# Mutating a nanobody against GDSL esterase/lipase At5g55050-like

The target was GDSL esterase/lipase At5g55050-like, from rosids: MSLNKILLMKLGSSAAQNHTSKSLFAFVIGSNDLFDYFGSPNLRKQNTPQQYVDLMVTTLKQQLMRLYAVGARRFFLGGVGAIGCIPVERVKNKTHGCNAEHNFWAVKYNDGLKAMLNELKSKLRGFNYSFFDTYGIMQTITQNASTYAGFNEIEAACCGFGELRAVVPCLPFVTQCSNRTDHMFWDLYHPTEATTRIVVDTLFDGPSRYCVPINVRQLVSG

The starting nanobody, numbered sequentially along its chain, was: QVQLQESGGGLVQPGGSLRLSCAASGFTFSKYDQYWVRQAPEKGLEWVSTIEGEDGFKYYKDSVKGRFTVSRDNAKNTLYLQMNSLKPEDAAQYYCARIDMSGGYGDYTIYRGQGTQVTVSS

Backbone model:
């Protein structure tokens, strides 16, 4: 965002606009904002969850419009995943189930992003985008772990201490699980390399179920 | 500057009790999870207990559950570990710690004090 804005200010020509219009502008944003909201009594006093989600969407919309004004035409947005299902969230539940409230607002934010992108496409000539349903692919992996992804462990982290290995982060002295390739999560917050490869392959070449309206290969080829 | 200072260690017989304290300064104590870790001679650091900052959830290594209790007083910026029914295997240098994630896998920073020695012998 700011780097591309600086580049456009320095070039200031039709060549700069032509380069910018062929560049991919990628946004993977929202998980930390939602965690900040849920973890902050002050933010919760100042905003309902819906008000905060709407602010997140409006803020990103304004940034996309600023980039469009300087020539950006190709936008990738990665949705927020099933953040209530990460190991650090599950360990706080007696049943190790997902935090339903956090997942609900992740979905509400993603719905807001999709509506905003569809609005921008209808109003802005040449505005093209790919929205990646990170939430959907995480749920597919979870529901079909062994057959779809080869995972035998979708709840616990591979590296950490405590329940689900989700209490102590992956520090240098922390022991790891015996088989990281069958784990969905590496540590209390982060996916394994195996999970990341599935996500990246899907956002780039995946079907319209996860890539709305097109995938990244299609976006950058047009 | 993040500062943590442990105290309350000492010599105790098996079955005895000790209460460790950790005075924190240089950061907003209530916003950070706090950890108790320990190290026996020529061994690596071992996790003992965690207490969350604002939510107050408590976690324990299995071998200390029911014997150790972690607590915090956010008004005094102090972390506590009540250790009951002490065993010889509990003898170690005990540290309170704050652990920060620095953005990448394996990029964590530990802030800890000098530690306090717990010795268990008859």
């Amino acid at each position: 965002m700011s780097l591309n804005k600086i580049l456009l200010m320095k070039l200031g020509s039709s060549a700069a606009q032509n380069h910018t219009s062929k560049s991919l502008f990628a946004f993977v944003i929202g998980s930390n904002d939602l965690f900040d909201y849920f973890g902050s009594p002050n933010l919760r006093k100042q905003n309902t969850p819906q008000q905060y989600v709407d602010l997140m969407v409006t803020t990103l919309k304004q940034q996309l419009m600023r980039l469009y004004a300087v020539g950006a035409r190709r936008f990738f947005l990665g949705g927020v995943g099933a953040i209530g299902c990460i190991p650090v969230e599950r360990v706080k539940n007696k049943t190790h189930g997902c935090n339903a409230e956090h997942n609900f607002w992740a979905v509400k934010y993603n719905d807001g992003l999709k509506a905003m992108l569809n609005e921008l496409k209808s109003k802005l000539r040449g505005f093209n985008y790919s929205f990646f349903d990170t939430y959907g692919i995480m749920q597919t992996i979870t529901q079909n772990a062994s057959t779809y992804a080869g995972f035998n462990e979708i709840e616990a982290a591979c590296c950490g201490f405590g329940e689900l290995r989700a209490v102590v982060p992956c520090l240098p002295f922390v022991t790891q699980c015996s088989n990281r390739t069958d784990h969905m999560f590496w540590d209390l917050y982060h996916p394994t390399e195996a999970t990341t490869r599935i996500v990246v392959d899907t956002l780039f070449d995946g079907p319209s179920r996860y890539c709305v309206p097109i995938n990244v290969r299609q976006l950058v080829s047009g | 500057q993040v500062q943590l200072q442990e105290s309350g260690g000492g010599l105790v017989q098996p079955g005895g009790s000790l209460r460790l304290s950790c005075a924190a300064s240089g950061f907003t104590f209530s916003k950070y999870d706090q950890y108790w870790v320990r190290q026996a001679p020529e061994k690596g650091l071992e996790w003992v207990s965690t207490i969350e900052g604002e939510d107050g959830f408590k976690y324990y290594k299995d071998s200390v559950k029911g014997r150790f209790t972690v607590s915090r007083d956010n008004a005094k910026n102090t972390l506590y570990l009540q250790m009951n029914s002490l065993k010889p295997e509990d003898a170690a240098q005990y540290y309170c710690a704050r652990i920060d994630m620095s953005g990448g896998y394996g990029d964590y920073t530990i802030y800890r004090g000098q530690g306090t020695q717990v010795t268990v012998s008859s």

All structures and binding effects described here were predicted, and none was measured.

1. After Y35S and E54D, the binder was predicted to hold the target far more loosely than the starting design, which remained the current lead. Y35 in CDR1 had rested against target V168 and P169, while E54 in CDR2 had only grazed target G39 and P41. The variant could not be placed reliably. Stripping an aromatic ring from a nonpolar patch was the likelier cause, although Y35S was not tested alone.

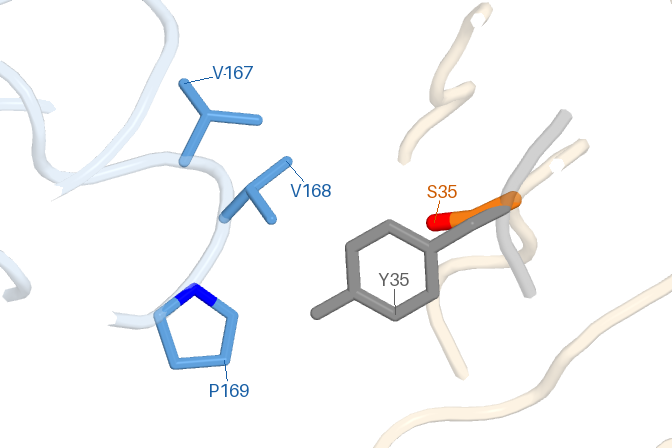
Y35S is shown with target V167, V168 and P169, with the old side chain gray, the new one orange and the target residues blue. In every panel, a dashed line is a polar contact in that particular model; the text follows the consensus of the predictions, so the two can differ.

2. Against the current lead, T50Y with I99M likely lost heavily on binding. T50 in CDR2 had contacted target V167, and I99 in CDR3 had lain against target P169 and L171. No dependable binding mode emerged. A bulky tyrosine or a longer methionine may have crowded this target loop, but their effects could not be separated.

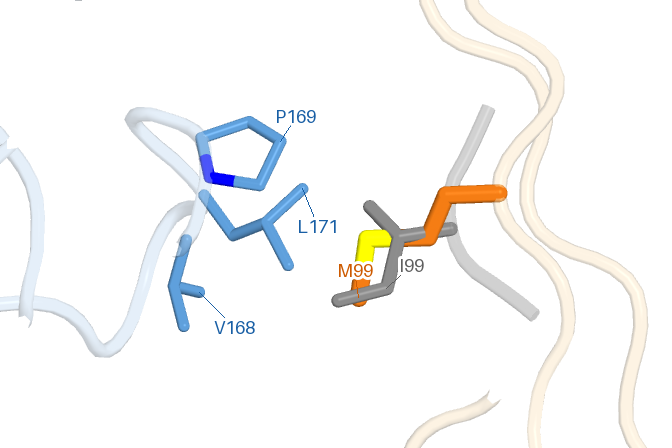
I99M is shown with target V168, P169 and L171.

3. With E54D alone, the modelled complex seemed just as tightly bound, and the lead stayed. Glutamate had brushed target G39 and P41, and the shorter aspartate brushed only G39. This tolerance pointed to Y35S as the main liability in design 1.

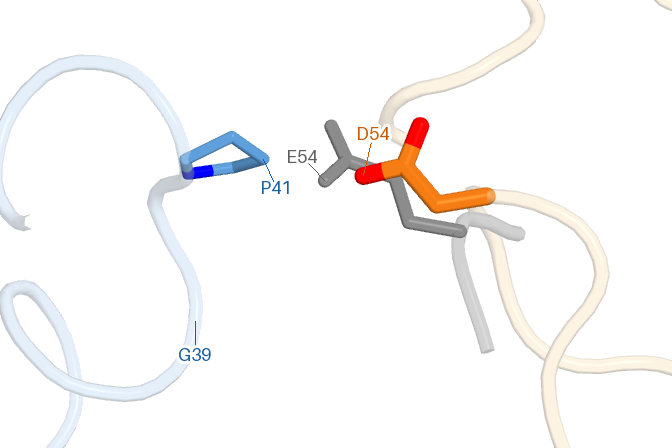
E54D is shown with target G39 and P41.

4. In this model, T50L and I110W appeared to leave the binder no better or worse at binding, and neither was kept. L50 met target V167 as threonine had, while tryptophan at CDR3 position 110 exchanged target L171 for F173. One hydrophobic contact may simply have replaced another.

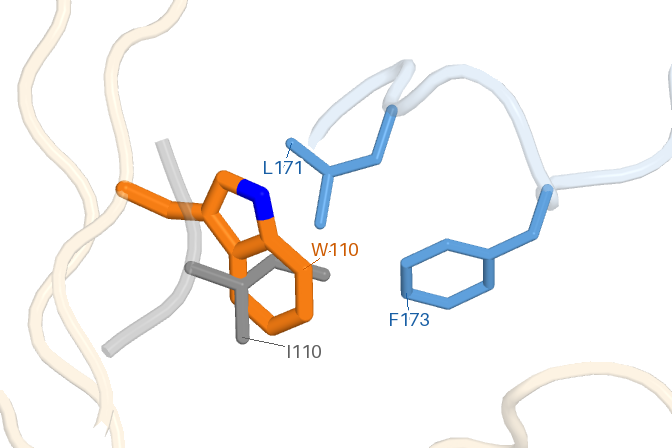
I110W is shown with target L171 and F173.

5. The Y108Q variant was predicted to be far less able to bind than the current lead. This CDR3 tyrosine had packed against target P169, C170 and L171 and hydrogen-bonded to target D187. With glutamine, the binder's placement became uncertain. Glutamine can form hydrogen bonds, but it presumably lacked the reach and broad ring surface needed here.

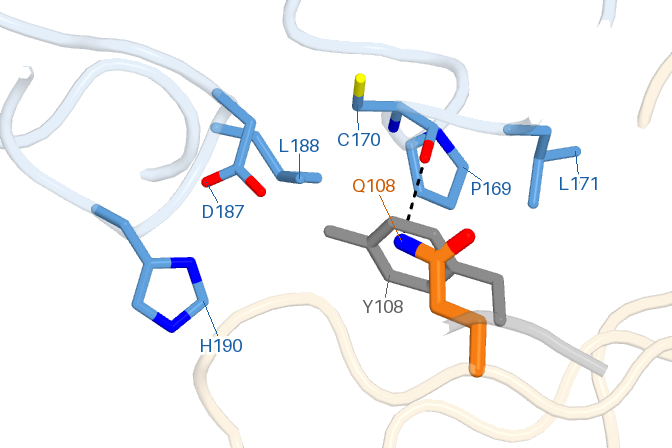
Y108Q is shown with target P169, C170, L171, D187, L188 and H190.

6. Per the model, D33W and M101E probably enhanced recognition of the target, and this design became the current lead. In CDR1, D33 had lacked a lasting contact, whereas W33 reached target V88. In CDR3, M101 had leaned on target Y189 and H190, whereas E101 hydrogen-bonded to H190. Binder Y108 also gained packing against target D187. Covering a valine and giving a histidine a polar partner could each have helped.

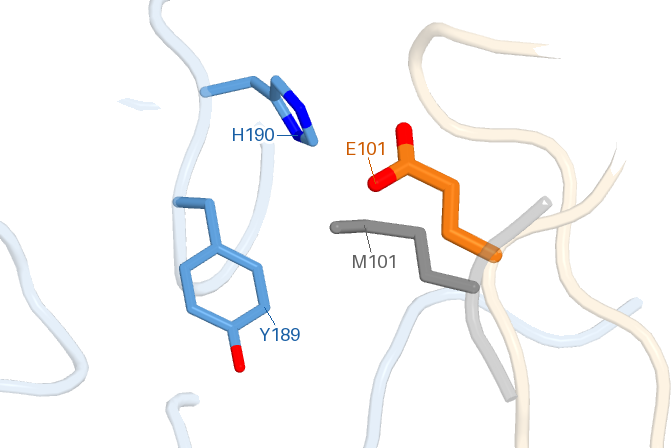
M101E is shown with target Y189 and H190.

7. After W33V and T50F, the binder was expected to hold on far more loosely than the current lead. W33 had covered target V88 and T50 had adjoined target V167, but the variant gave no trustworthy arrangement. Valine may have been too short at position 33. Alongside designs 2 and 4, the result also suggested that position 50 had room for leucine but not for a ring, though none of these mutations was isolated.

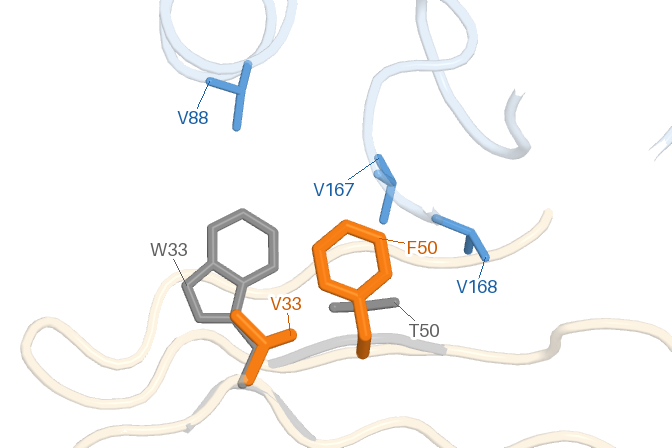
T50F and W33V are laid onto the earlier design's pose, with target V88, V167 and V168.

8. Against the current lead, I99V with I110M likely won on predicted binding, and both were carried forward. The smaller V99 preserved the contacts with target P169 and L171. M110 touched target F173 as well as L171, which isoleucine had already reached. A trimmed side chain and a flexible one may together have fitted this hydrophobic surface better.

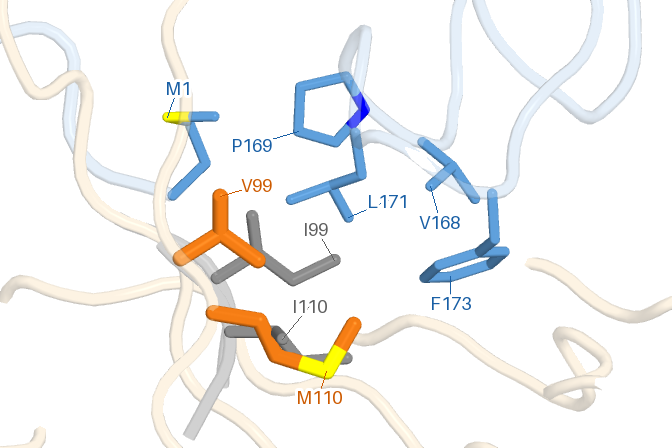
I99V and I110M are shown with target M1, V168, P169, L171 and F173.

9. With Y32M and G106D, the computed complex seemed more loosely bound, so the lead was unchanged. CDR1 position 32 made no persistent contact before or after. G106 in CDR3 had skimmed target C170 and D187, and D106 hydrogen-bonded to target W186, while binder Y108 lost its packing on target L171. That loss, or an acid placed near target D187, may have outweighed the new bond, although an indirect effect of Y32M remained possible.

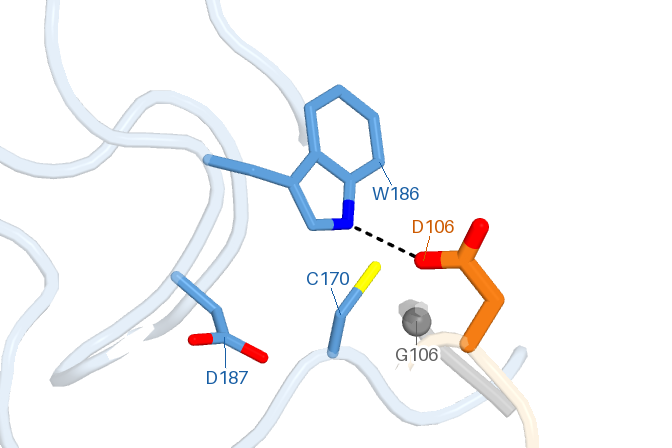
G106D is shown with target C170, W186 and D187.

10. In this model, E52T appeared to leave the binder better at binding the target, and it joined the current lead. E52 in CDR2 had formed a salt bridge with target K92. T52 had no stable contact, but binder D55 took over the bridge, and binder Y59 regained packing on target V91. The benefit was probably indirect, with the smaller, neutral residue letting its neighbors settle against the target helix.

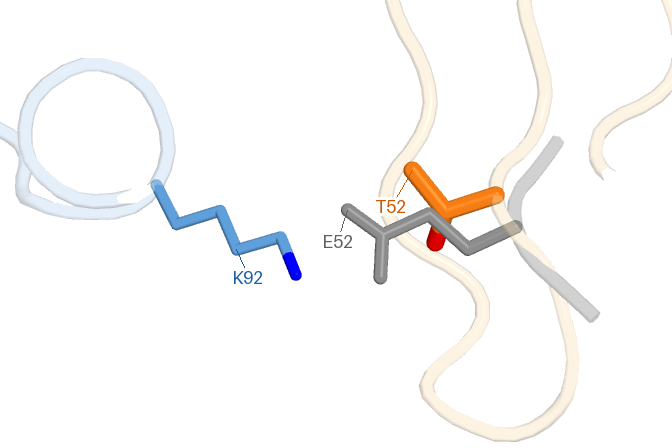
E52T is shown with target K92.

11. The E54D variant of this new lead was predicted to be about as able to bind, and was set aside. Glutamate had by now packed against target P41, whereas aspartate only grazed target G39 and P41. Binder Y105 also lost its hydrogen bond to the target P191 backbone. Neither interaction seemed decisive.

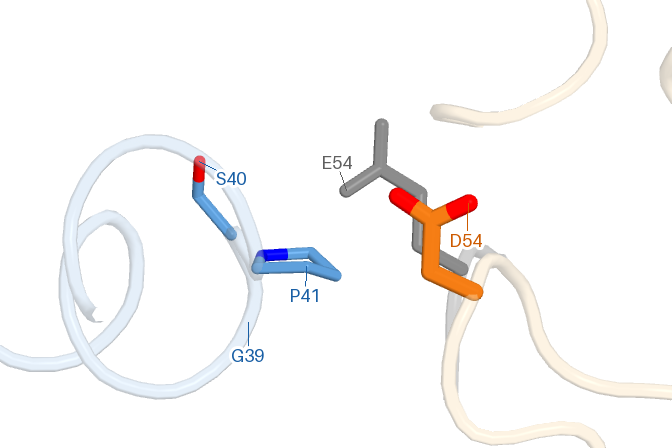
E54D is shown with target G39, S40 and P41.

12. Per the model, Y105S probably left recognition intact, without displacing the lead. The CDR3 tyrosine had lain against target H190 and P191 and bonded to the P191 backbone. Serine made no lasting contact, but the backbone of binder G103 gained a hydrogen bond to target K5, which may have compensated.

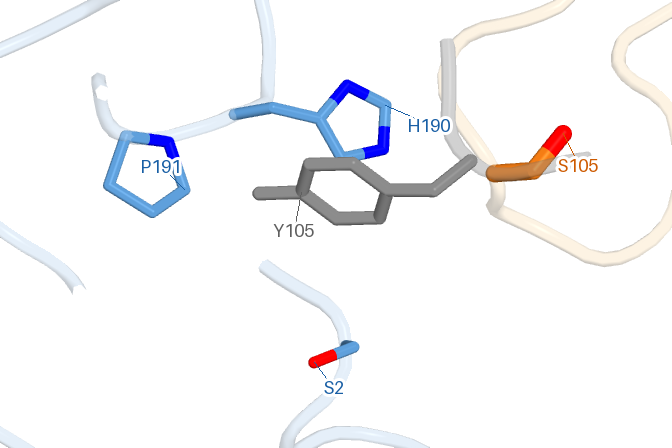
Y105S is shown with target S2, H190 and P191.

13. After M110L, the binder was computed to hold on about as tightly as the current lead, so methionine stayed. In that lead, M110 contacted only target F173, and leucine contacted target L171 instead. Either nonpolar partner apparently served.

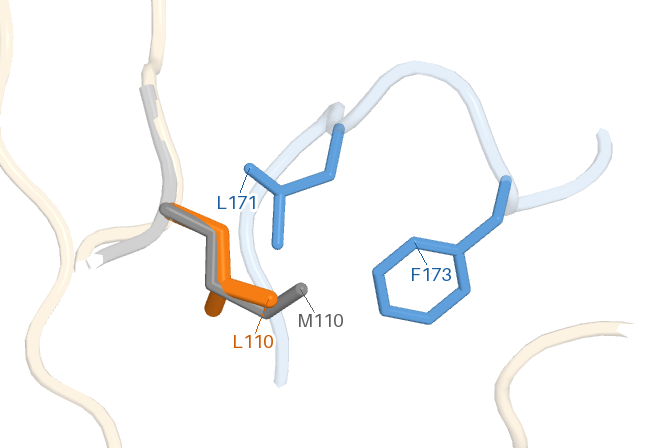
M110L is shown with target L171 and F173.

14. Against the current lead, G106E likely tied on predicted binding and was not adopted. Glycine had lightly touched target C170, D187 and H190, whereas glutamate rested on target W186. Binder E101 gained contact with target M1, but binder Y108 again lost target L171. The gains and the loss may have cancelled.

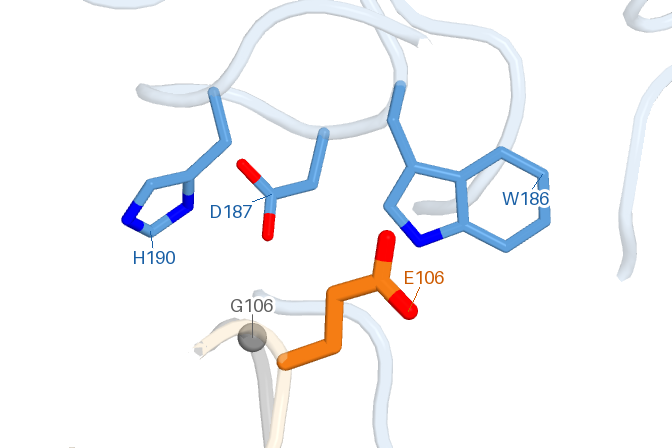
G106E is shown with target W186, D187 and H190.

15. With D55I and Y105L, the modelled complex seemed more loosely bound than the current lead. I55 gave up the salt bridge to target K92 for glancing contact with target F38 and G39. L105 barely reached target H190 and lost tyrosine's contacts with target P191. Since position 105 had tolerated serine, the broken salt bridge was the more plausible cause, though D55I was not tested alone.

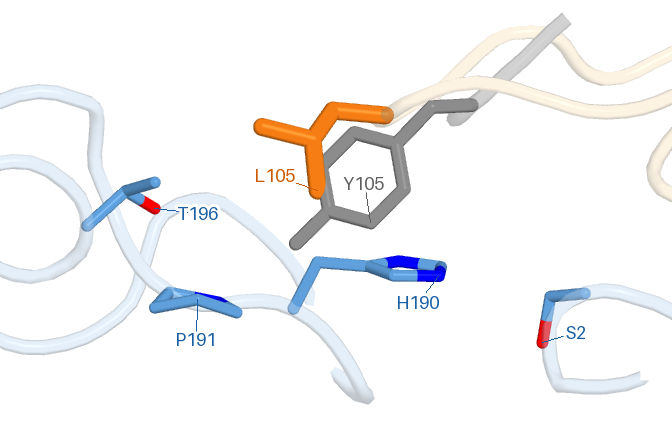
Y105L is shown with target S2, H190, P191 and T196.

16. In this model, T109V appeared to make binding neither better nor worse, and the lead was retained. Both of these similarly sized residues merely brushed target L171 from CDR3. The hydrogen bond from binder Y105 to the target P191 backbone disappeared, again with no evident cost.

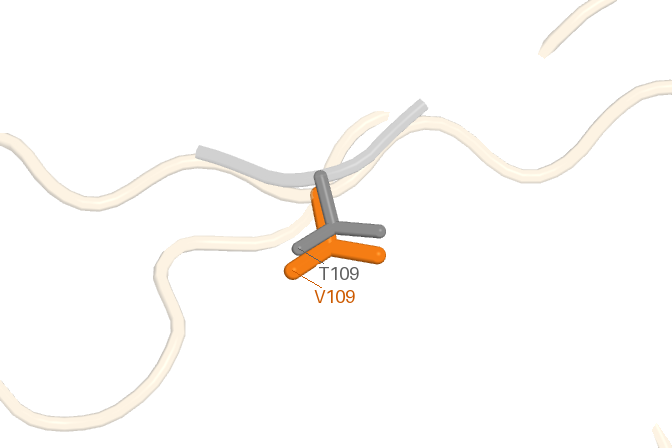
T109V is shown with no target residue close enough to be drawn.

17. The E54T variant was expected to be about as able to bind as the current lead, and was not kept. Threonine maintained the packing on target P41 and added a hydrogen bond to the target G39 backbone, while binder Y105 lost its bond to target P191. These polar contacts may have offset each other or simply mattered little.

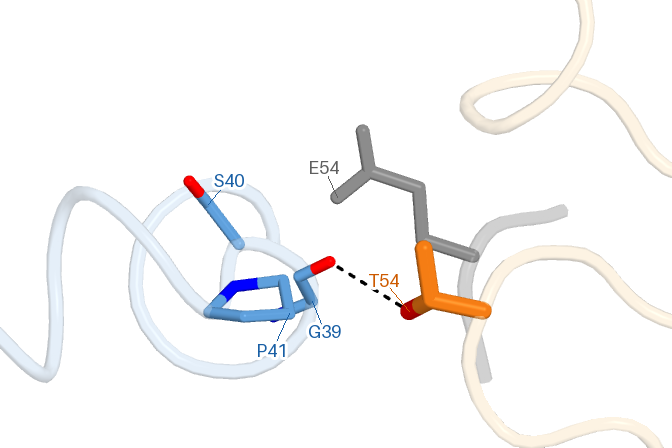
E54T is shown with target G39, S40 and P41.

The best overall was design 10, which carried D33W, E52T, I99V, M101E and I110M. It had a confidently modelled interface and was predicted to bind far better than the starting nanobody.

Its sequence was: QVQLQESGGGLVQPGGSLRLSCAASGFTFSKYWQYWVRQAPEKGLEWVSTITGEDGFKYYKDSVKGRFTVSRDNAKNTLYLQMNSLKPEDAAQYYCARVDESGGYGDYTMYRGQGTQVTVSS

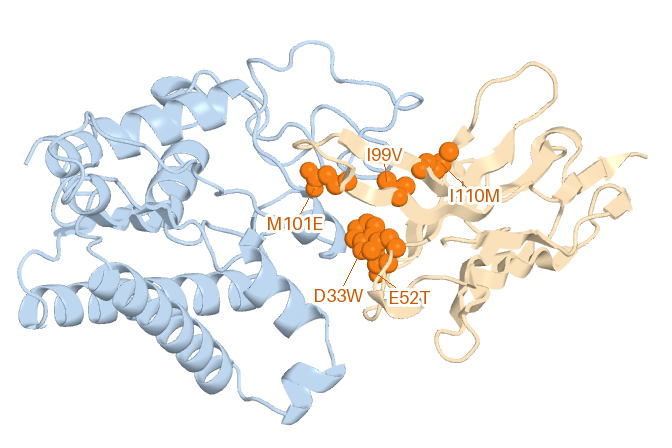
The final complex is shown with the target pale blue, the binder pale orange and the side chains that differ from the start as orange spheres.

The predictions favored aromatic and nonpolar cover for the target loop from F161 to F173. The evidence was clearest for binder Y108, which combined ring packing with hydrogen bonds to target D187 and H190, followed by binder Y35. A compact V99 paired with M110 suited the same loop, and leucine also served at 110. Binder L45, W47 and Y59 contacted this loop too, but were never varied.

Around that core, the predictions favored binder W33 on target V88 together with binder E101 at target H190. They also favored a small, neutral T52 in the binder, with its acidic neighbor D55 pairing with target K92. Binder positions 54, 105 and 109 tolerated the single mutations tried, without gain. The changes to avoid were removing the ring at 108 or, probably, at 35. On the weaker evidence of paired mutations, the predictions also argued against an aromatic at 50, aspartate at 106 and loss of the acid at 55.